The target is ABC-three component system middle component 7, from Bacillota.

Target sequence, possibly a single domain: MKLPNKVTPFKESIIAKFVPVLDKLRSESLSPSELYKAVKTKVNGISEFMEILVCLFLLEKIELAEHEEVIQYVKDDKE

Starting nanobody, numbered sequentially rather than by an antibody scheme: QVQLQESGGGLVQAGGSLRLSCKASGITLSPYLMTWYRQAPGKERELVALILNEDLSLTVDSVKGRFTISRDNVQNTVYLEMNNLKPEDTAVYYCNAAARATQRKYWGQGTQVTVSS

All structures and binding outcomes here are predictions, with no measured affinity behind them.

What does Leu58Phe do in the binder's CDR2? The leucine rests against Pro32, Phe49 and Met50, on the target's helices. The variant is predicted to bind worse than the incumbent, the best design so far, which is still the starting nanobody. No reliable pose emerges. Phenylalanine is also hydrophobic, but its rigid ring may be too bulky here.

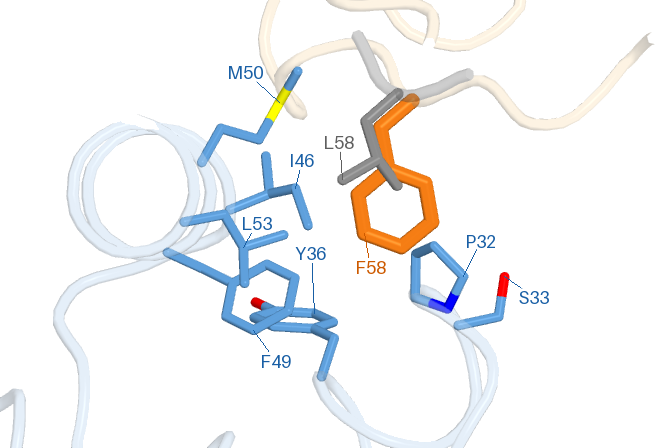
Leu58Phe near target Pro32, Phe49 and Met50, with the old side chain gray, the new one orange and target residues blue. Dashes in these pictures mark polar contacts in a single prediction; the text goes by what most predictions agree on, which may be fewer bonds.

How does Arg100Leu fare in CDR3? The arginine hydrogen-bonds to the target's backbone at Phe57 and Ile62 and lies against Phe57 and Glu60. Predicted binding is worse, and the complex cannot be placed with confidence. A greasy, branched side chain may suit the polar backbone and Glu60 poorly, though this does not show that arginine itself is required.

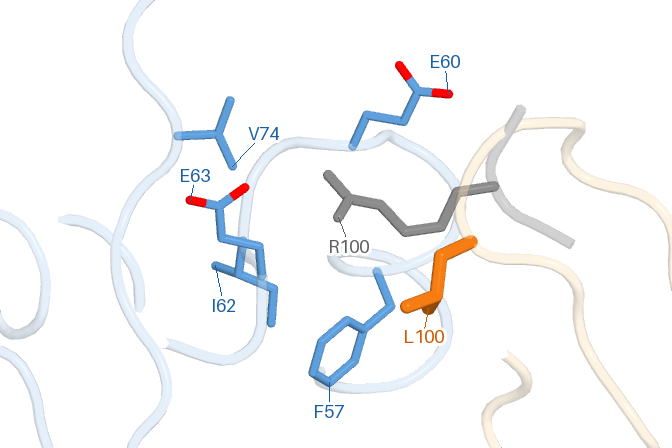
Arg100Leu with target Phe57, Glu60 and Ile62.

What happens with Leu58Ala, which shrinks the binder's contact with target Pro32, Phe49 and Met50 to a methyl group? This variant is predicted to bind worse and has no dependable pose. Alanine probably leaves empty the hydrophobic space that leucine fills.

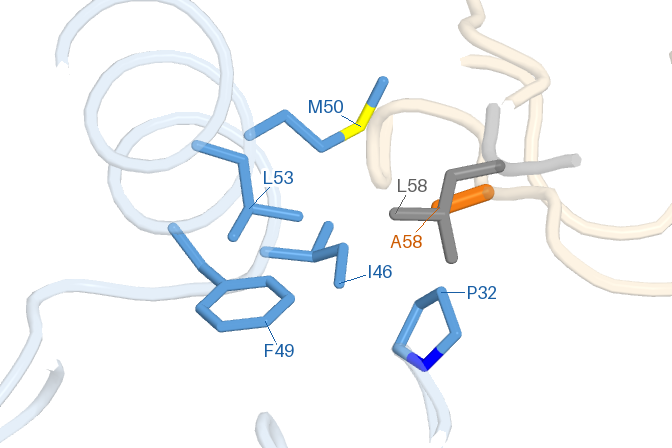
Leu58Ala with target Pro32, Phe49 and Met50.

What comes of Leu52Tyr, at a CDR2 position that touches only Leu64 on a target strand? Predicted binding is about the same, so the incumbent stays. The tyrosine reaches target Phe57 as well as Leu64. Elsewhere, binder Tyr37 packs against and hydrogen-bonds to target Glu51, and binder Lys105 forms a salt bridge with it. The ring evidently fits, but the added contacts bring no clear advantage.

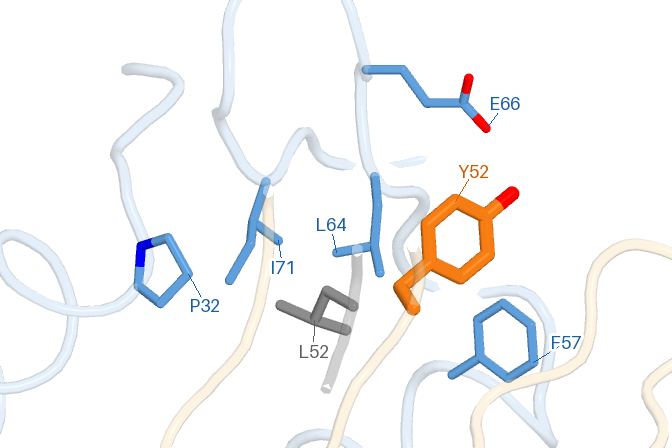
Leu52Tyr with target Phe57, Leu64 and Ile71.

How about Ala98Phe, where a CDR3 alanine sits against the target's Leu58? The variant is predicted to bind about as well as the incumbent and is not kept. Phenylalanine meets the same target leucine, while binder Leu52 gains contact with Phe57 and binder Arg100 loses its packing against Glu60. There seems to be room for a ring, but no new partner for it.

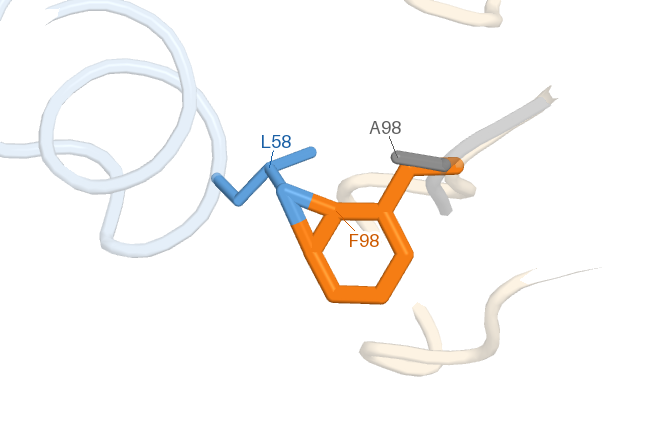
Ala98Phe with target Leu58, the old binder laid onto the new pose.

What is the effect of Leu58Arg on the binder's seat among target Pro32, Phe49 and Met50? The prediction is for worse binding, with no trustworthy pose. Burying a charge among nonpolar side chains is likely to be costly. Together with phenylalanine and alanine, this suggests a site selective for both size and chemistry.

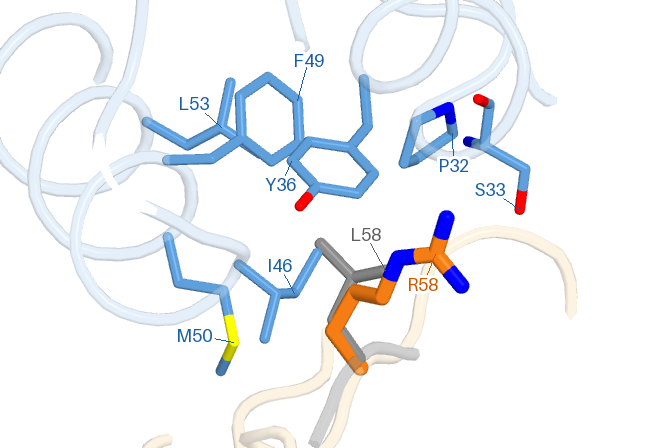
Leu58Arg laid onto the earlier design's pose, with target Pro32, Phe49 and Met50.

Where does Leu50Gly lead? This CDR2 leucine lies against the target's Met50. The mutant is predicted to bind worse, and its position on the target is uncertain. Glycine removes the side chain covering the methionine and may also loosen the binder's own backbone.

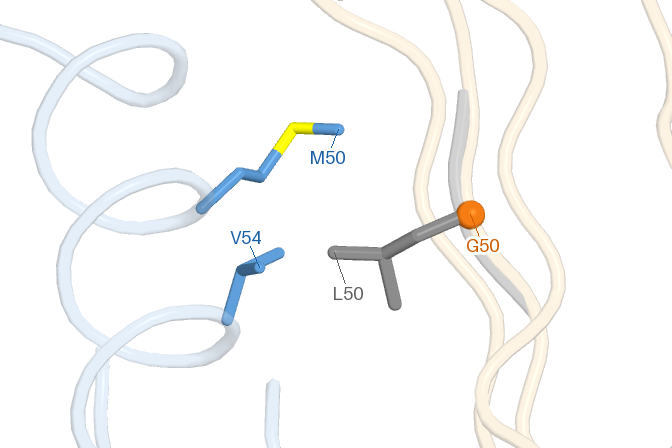
Leu50Gly laid onto the earlier design's pose, with target Met50 and Val54.

What does Leu52Trp make of the CDR2 position that touches target Leu64? This design is predicted to bind better and becomes the incumbent. Tryptophan keeps Leu64 and adds target Leu53, Phe57 and Ile71. Its double ring probably spans the hydrophobic surface between helix and strands more fully than leucine or tyrosine can.

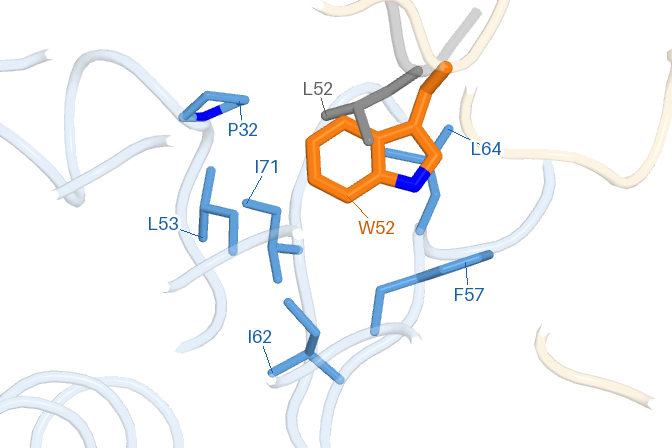
Leu52Trp with target Leu53, Phe57, Leu64 and Ile71.

Does Leu33Ile matter, in CDR1, where leucine contacts Val54 and Phe57 on a target helix? Predicted binding is better, and Ile33 joins Trp52 in the incumbent. Isoleucine touches the same two residues, so the contacts do not explain the gain. Branching closer to the backbone might subtly change the fit.

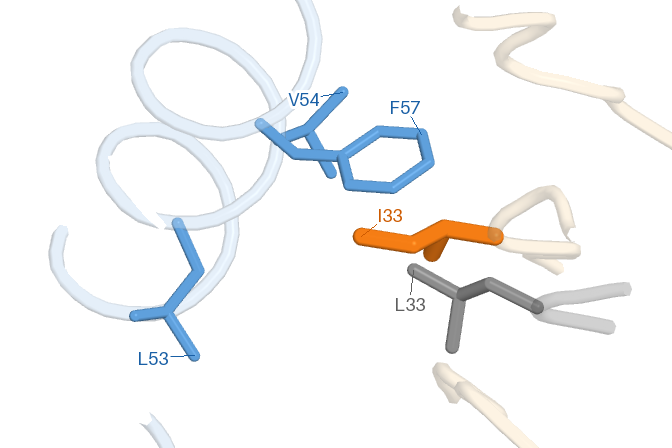
Leu33Ile with target Leu53, Val54 and Phe57.

What happens when Ile33Leu/Leu56Ala are made together? Ile33 contacts target Val54 and Phe57, and Leu56, in CDR2, now touches target Pro32 and Leu64. The pair leaves predicted binding roughly unchanged and is not carried forward. Leu33 keeps both partners, while Ala56 keeps only Pro32. Binder Ala98 gains target Phe57, and binder Val60 loses target Ile46. Position 56 appears tolerant and isoleucine's edge at 33 may depend on context, although the two mutations could offset each other.

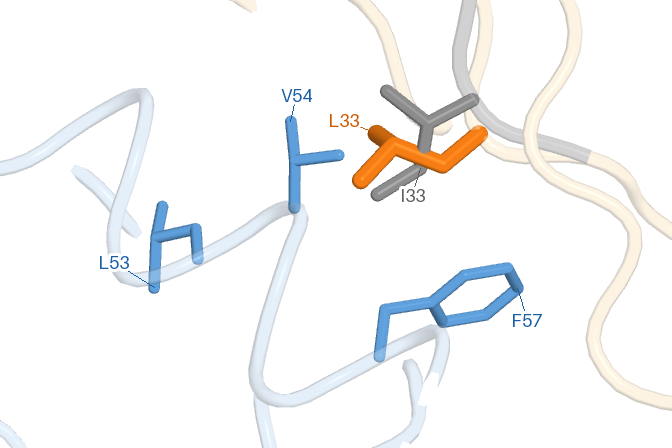
Ile33Leu with target Leu53, Val54 and Phe57.

How does Asn53Gly/Arg100Ser turn out? Asn53, in CDR2, lies against target Leu64; Arg100 contacts target Phe57 and Glu60 and hydrogen-bonds to the backbone of Ile62. The double mutant is predicted to bind far better, and both mutations enter the incumbent. Gly53 only grazes Leu64, and Ser100 retains just Phe57. Binder Tyr32 gains contact with Phe57, while binder Val60 loses target Ser47 and binder Gln103 loses a hydrogen bond to Glu60.

Smaller residues may let the loops settle around Phe57, but the contacts alone do not account for so large a gain, and neither mutation can be credited separately. Arginine's hydrogen bond is dispensable in this setting.

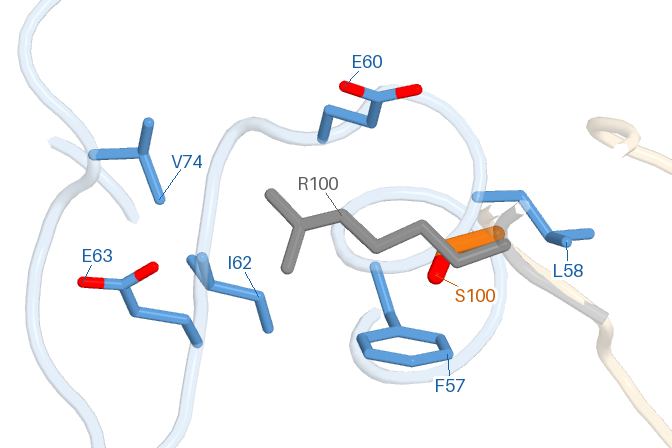
Arg100Ser with target Phe57, Glu60 and Ile62.

What does Gln103Arg change in CDR3, where glutamine hydrogen-bonds to the backbone of target Leu58? Binding is predicted to stay about level, so glutamine remains. Arginine trades that bond for a salt bridge with Glu60 in a target loop. The exchange may be nearly even because water competes for charged groups at a protein's surface.

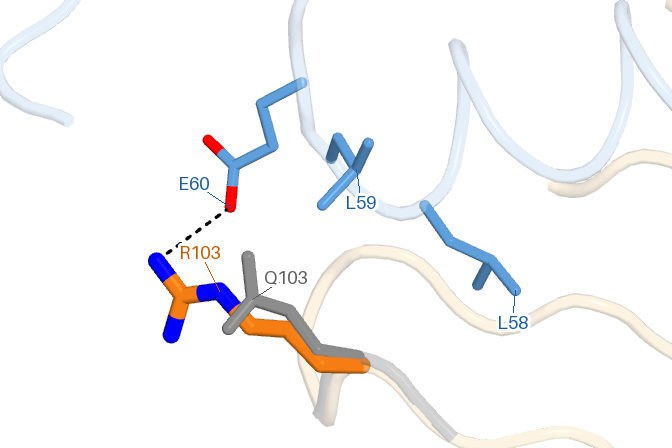
Gln103Arg with target Leu58, Leu59 and Glu60.

What follows from Trp52Met/Gln103Asp? Trp52 now covers target Phe57, Ile62, Glu63, Leu64 and Ile71, and Gln103 bonds to the backbone of target Leu58. The combination is predicted to bind far worse. Methionine holds only Leu64 and Ile71, and aspartate makes no lasting contact. Binder Tyr32 loses Phe57, though binder Val60 regains target Ser47. Losing the broad ring is a plausible cause, but so is placing an acid near target Glu60, and this trial cannot separate them.

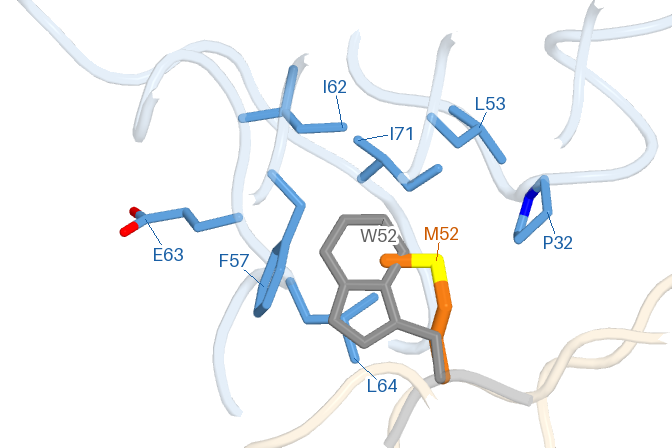
Trp52Met with target Phe57, Ile62, Glu63, Leu64 and Ile71.

How does Arg104Ser compare, at a CDR3 position that only brushes target Leu58? The prediction shows no real difference in binding, and the incumbent is retained. Serine is just as marginal a contact, suggesting that neither length nor charge matters much here.

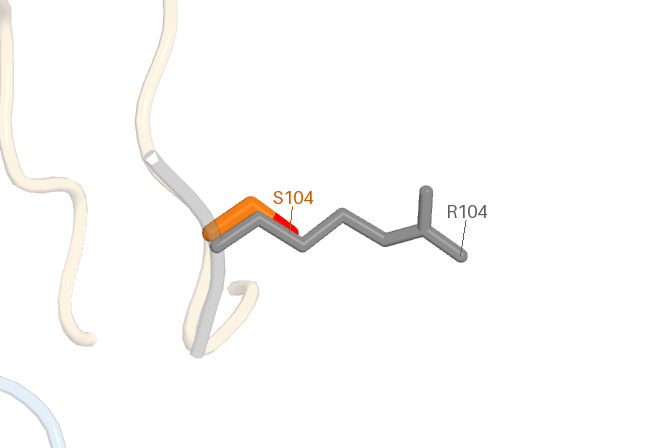
Arg104Ser, with no target residue close enough to be drawn.

What is the result of Pro31Phe/Trp52Ile? Pro31, in CDR1, just skims target Phe57, while Trp52 stretches from Phe57 across Ile62, Glu63, Leu64 and Ile71. Predicted binding is far worse. Phe31 finds no stable partner, and Ile52 touches only Leu64. Binder Tyr32 loses Phe57 and binder Leu56 loses Leu64, while binder Val60 picks up target Ser47 and Met50. The shrunken contact at 52 again points to the value of tryptophan, although replacing proline could also disturb CDR1.

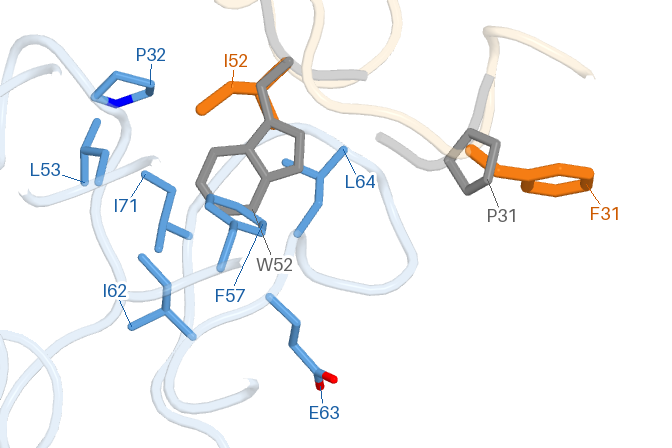
Trp52Ile and Pro31Phe with target Phe57, Ile62, Leu64 and Ile71.

How does Leu58Phe behave in the present incumbent, whose leucine contacts target Ile46 along with Pro32, Phe49 and Met50? It is predicted to bind far worse, again without a credible pose. The changes elsewhere have apparently made no room for a ring at this site.

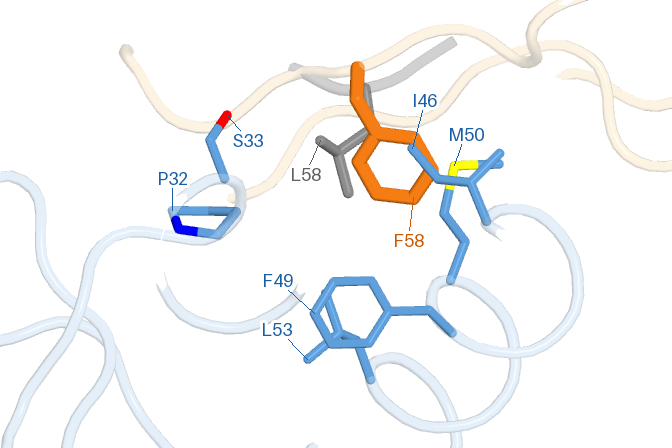
Leu58Phe laid onto the earlier design's pose, with target Pro32, Ile46, Phe49 and Met50.

What does Ile33Glu do to the CDR1 contact with target Val54 and Phe57? Far worse binding is predicted, and no convincing pose is found. A carboxylate would probably have to shed water against these nonpolar residues without gaining a compensating partner.

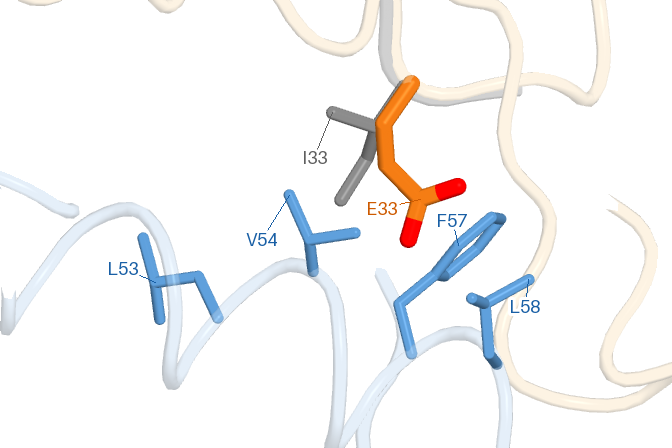
Ile33Glu laid onto the earlier design's pose, with target Leu53, Val54, Phe57 and Leu58.

The best design overall carries Leu33Ile/Leu52Trp/Asn53Gly/Arg100Ser. It is predicted to bind far better than the starting nanobody, with moderate confidence in the modelled interface.

Its sequence is: QVQLQESGGGLVQAGGSLRLSCKASGITLSPYIMTWYRQAPGKERELVALIWGEDLSLTVDSVKGRFTISRDNVQNTVYLEMNNLKPEDTAVYYCNAAASATQRKYWGQGTQVTVSS

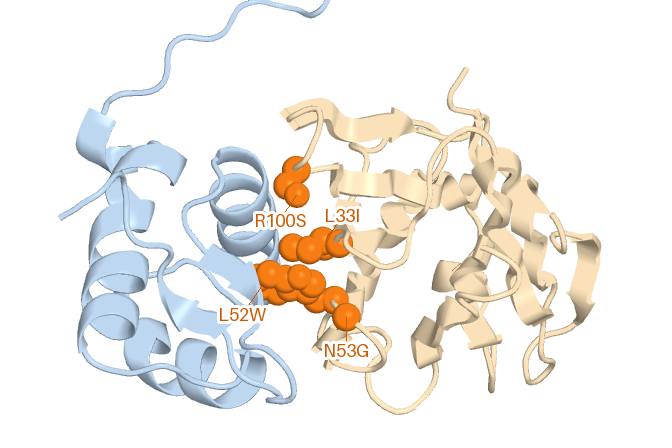
The whole final complex, with the target pale blue, the binder pale orange and the side chains that differ from the start as orange spheres.

For this target, the predictions favor a mostly hydrophobic interface with carefully sized side chains. Target Phe57 is central, meeting binder Tyr32, Ile33, Trp52 and Ser100. Position 52 does best with tryptophan, which bridges from that helix to the strands bearing Ile62, Leu64 and Ile71. Position 33 favors a branched hydrophobic residue against Val54 and Phe57, with isoleucine perhaps ahead of leucine. On the neighboring patch, binder Leu58 fits among target Pro32, Ile46, Phe49 and Met50, and binder Leu47 and Leu50 also cover Met50. Glycine at 53 and serine at 100 are favored as a pair.

The predictions argue against charge at binder positions 33 and 58, a ring or an alanine at 58, glycine at 50 and leucine at 100. Smaller replacements for Trp52 look risky, though they were tried only alongside other mutations. Extra bulk at 98, a salt bridge from 103 and a shorter side chain at 104 bring no predicted gain, so the priority is a close fit to the nonpolar surface around target Met50 and Phe57.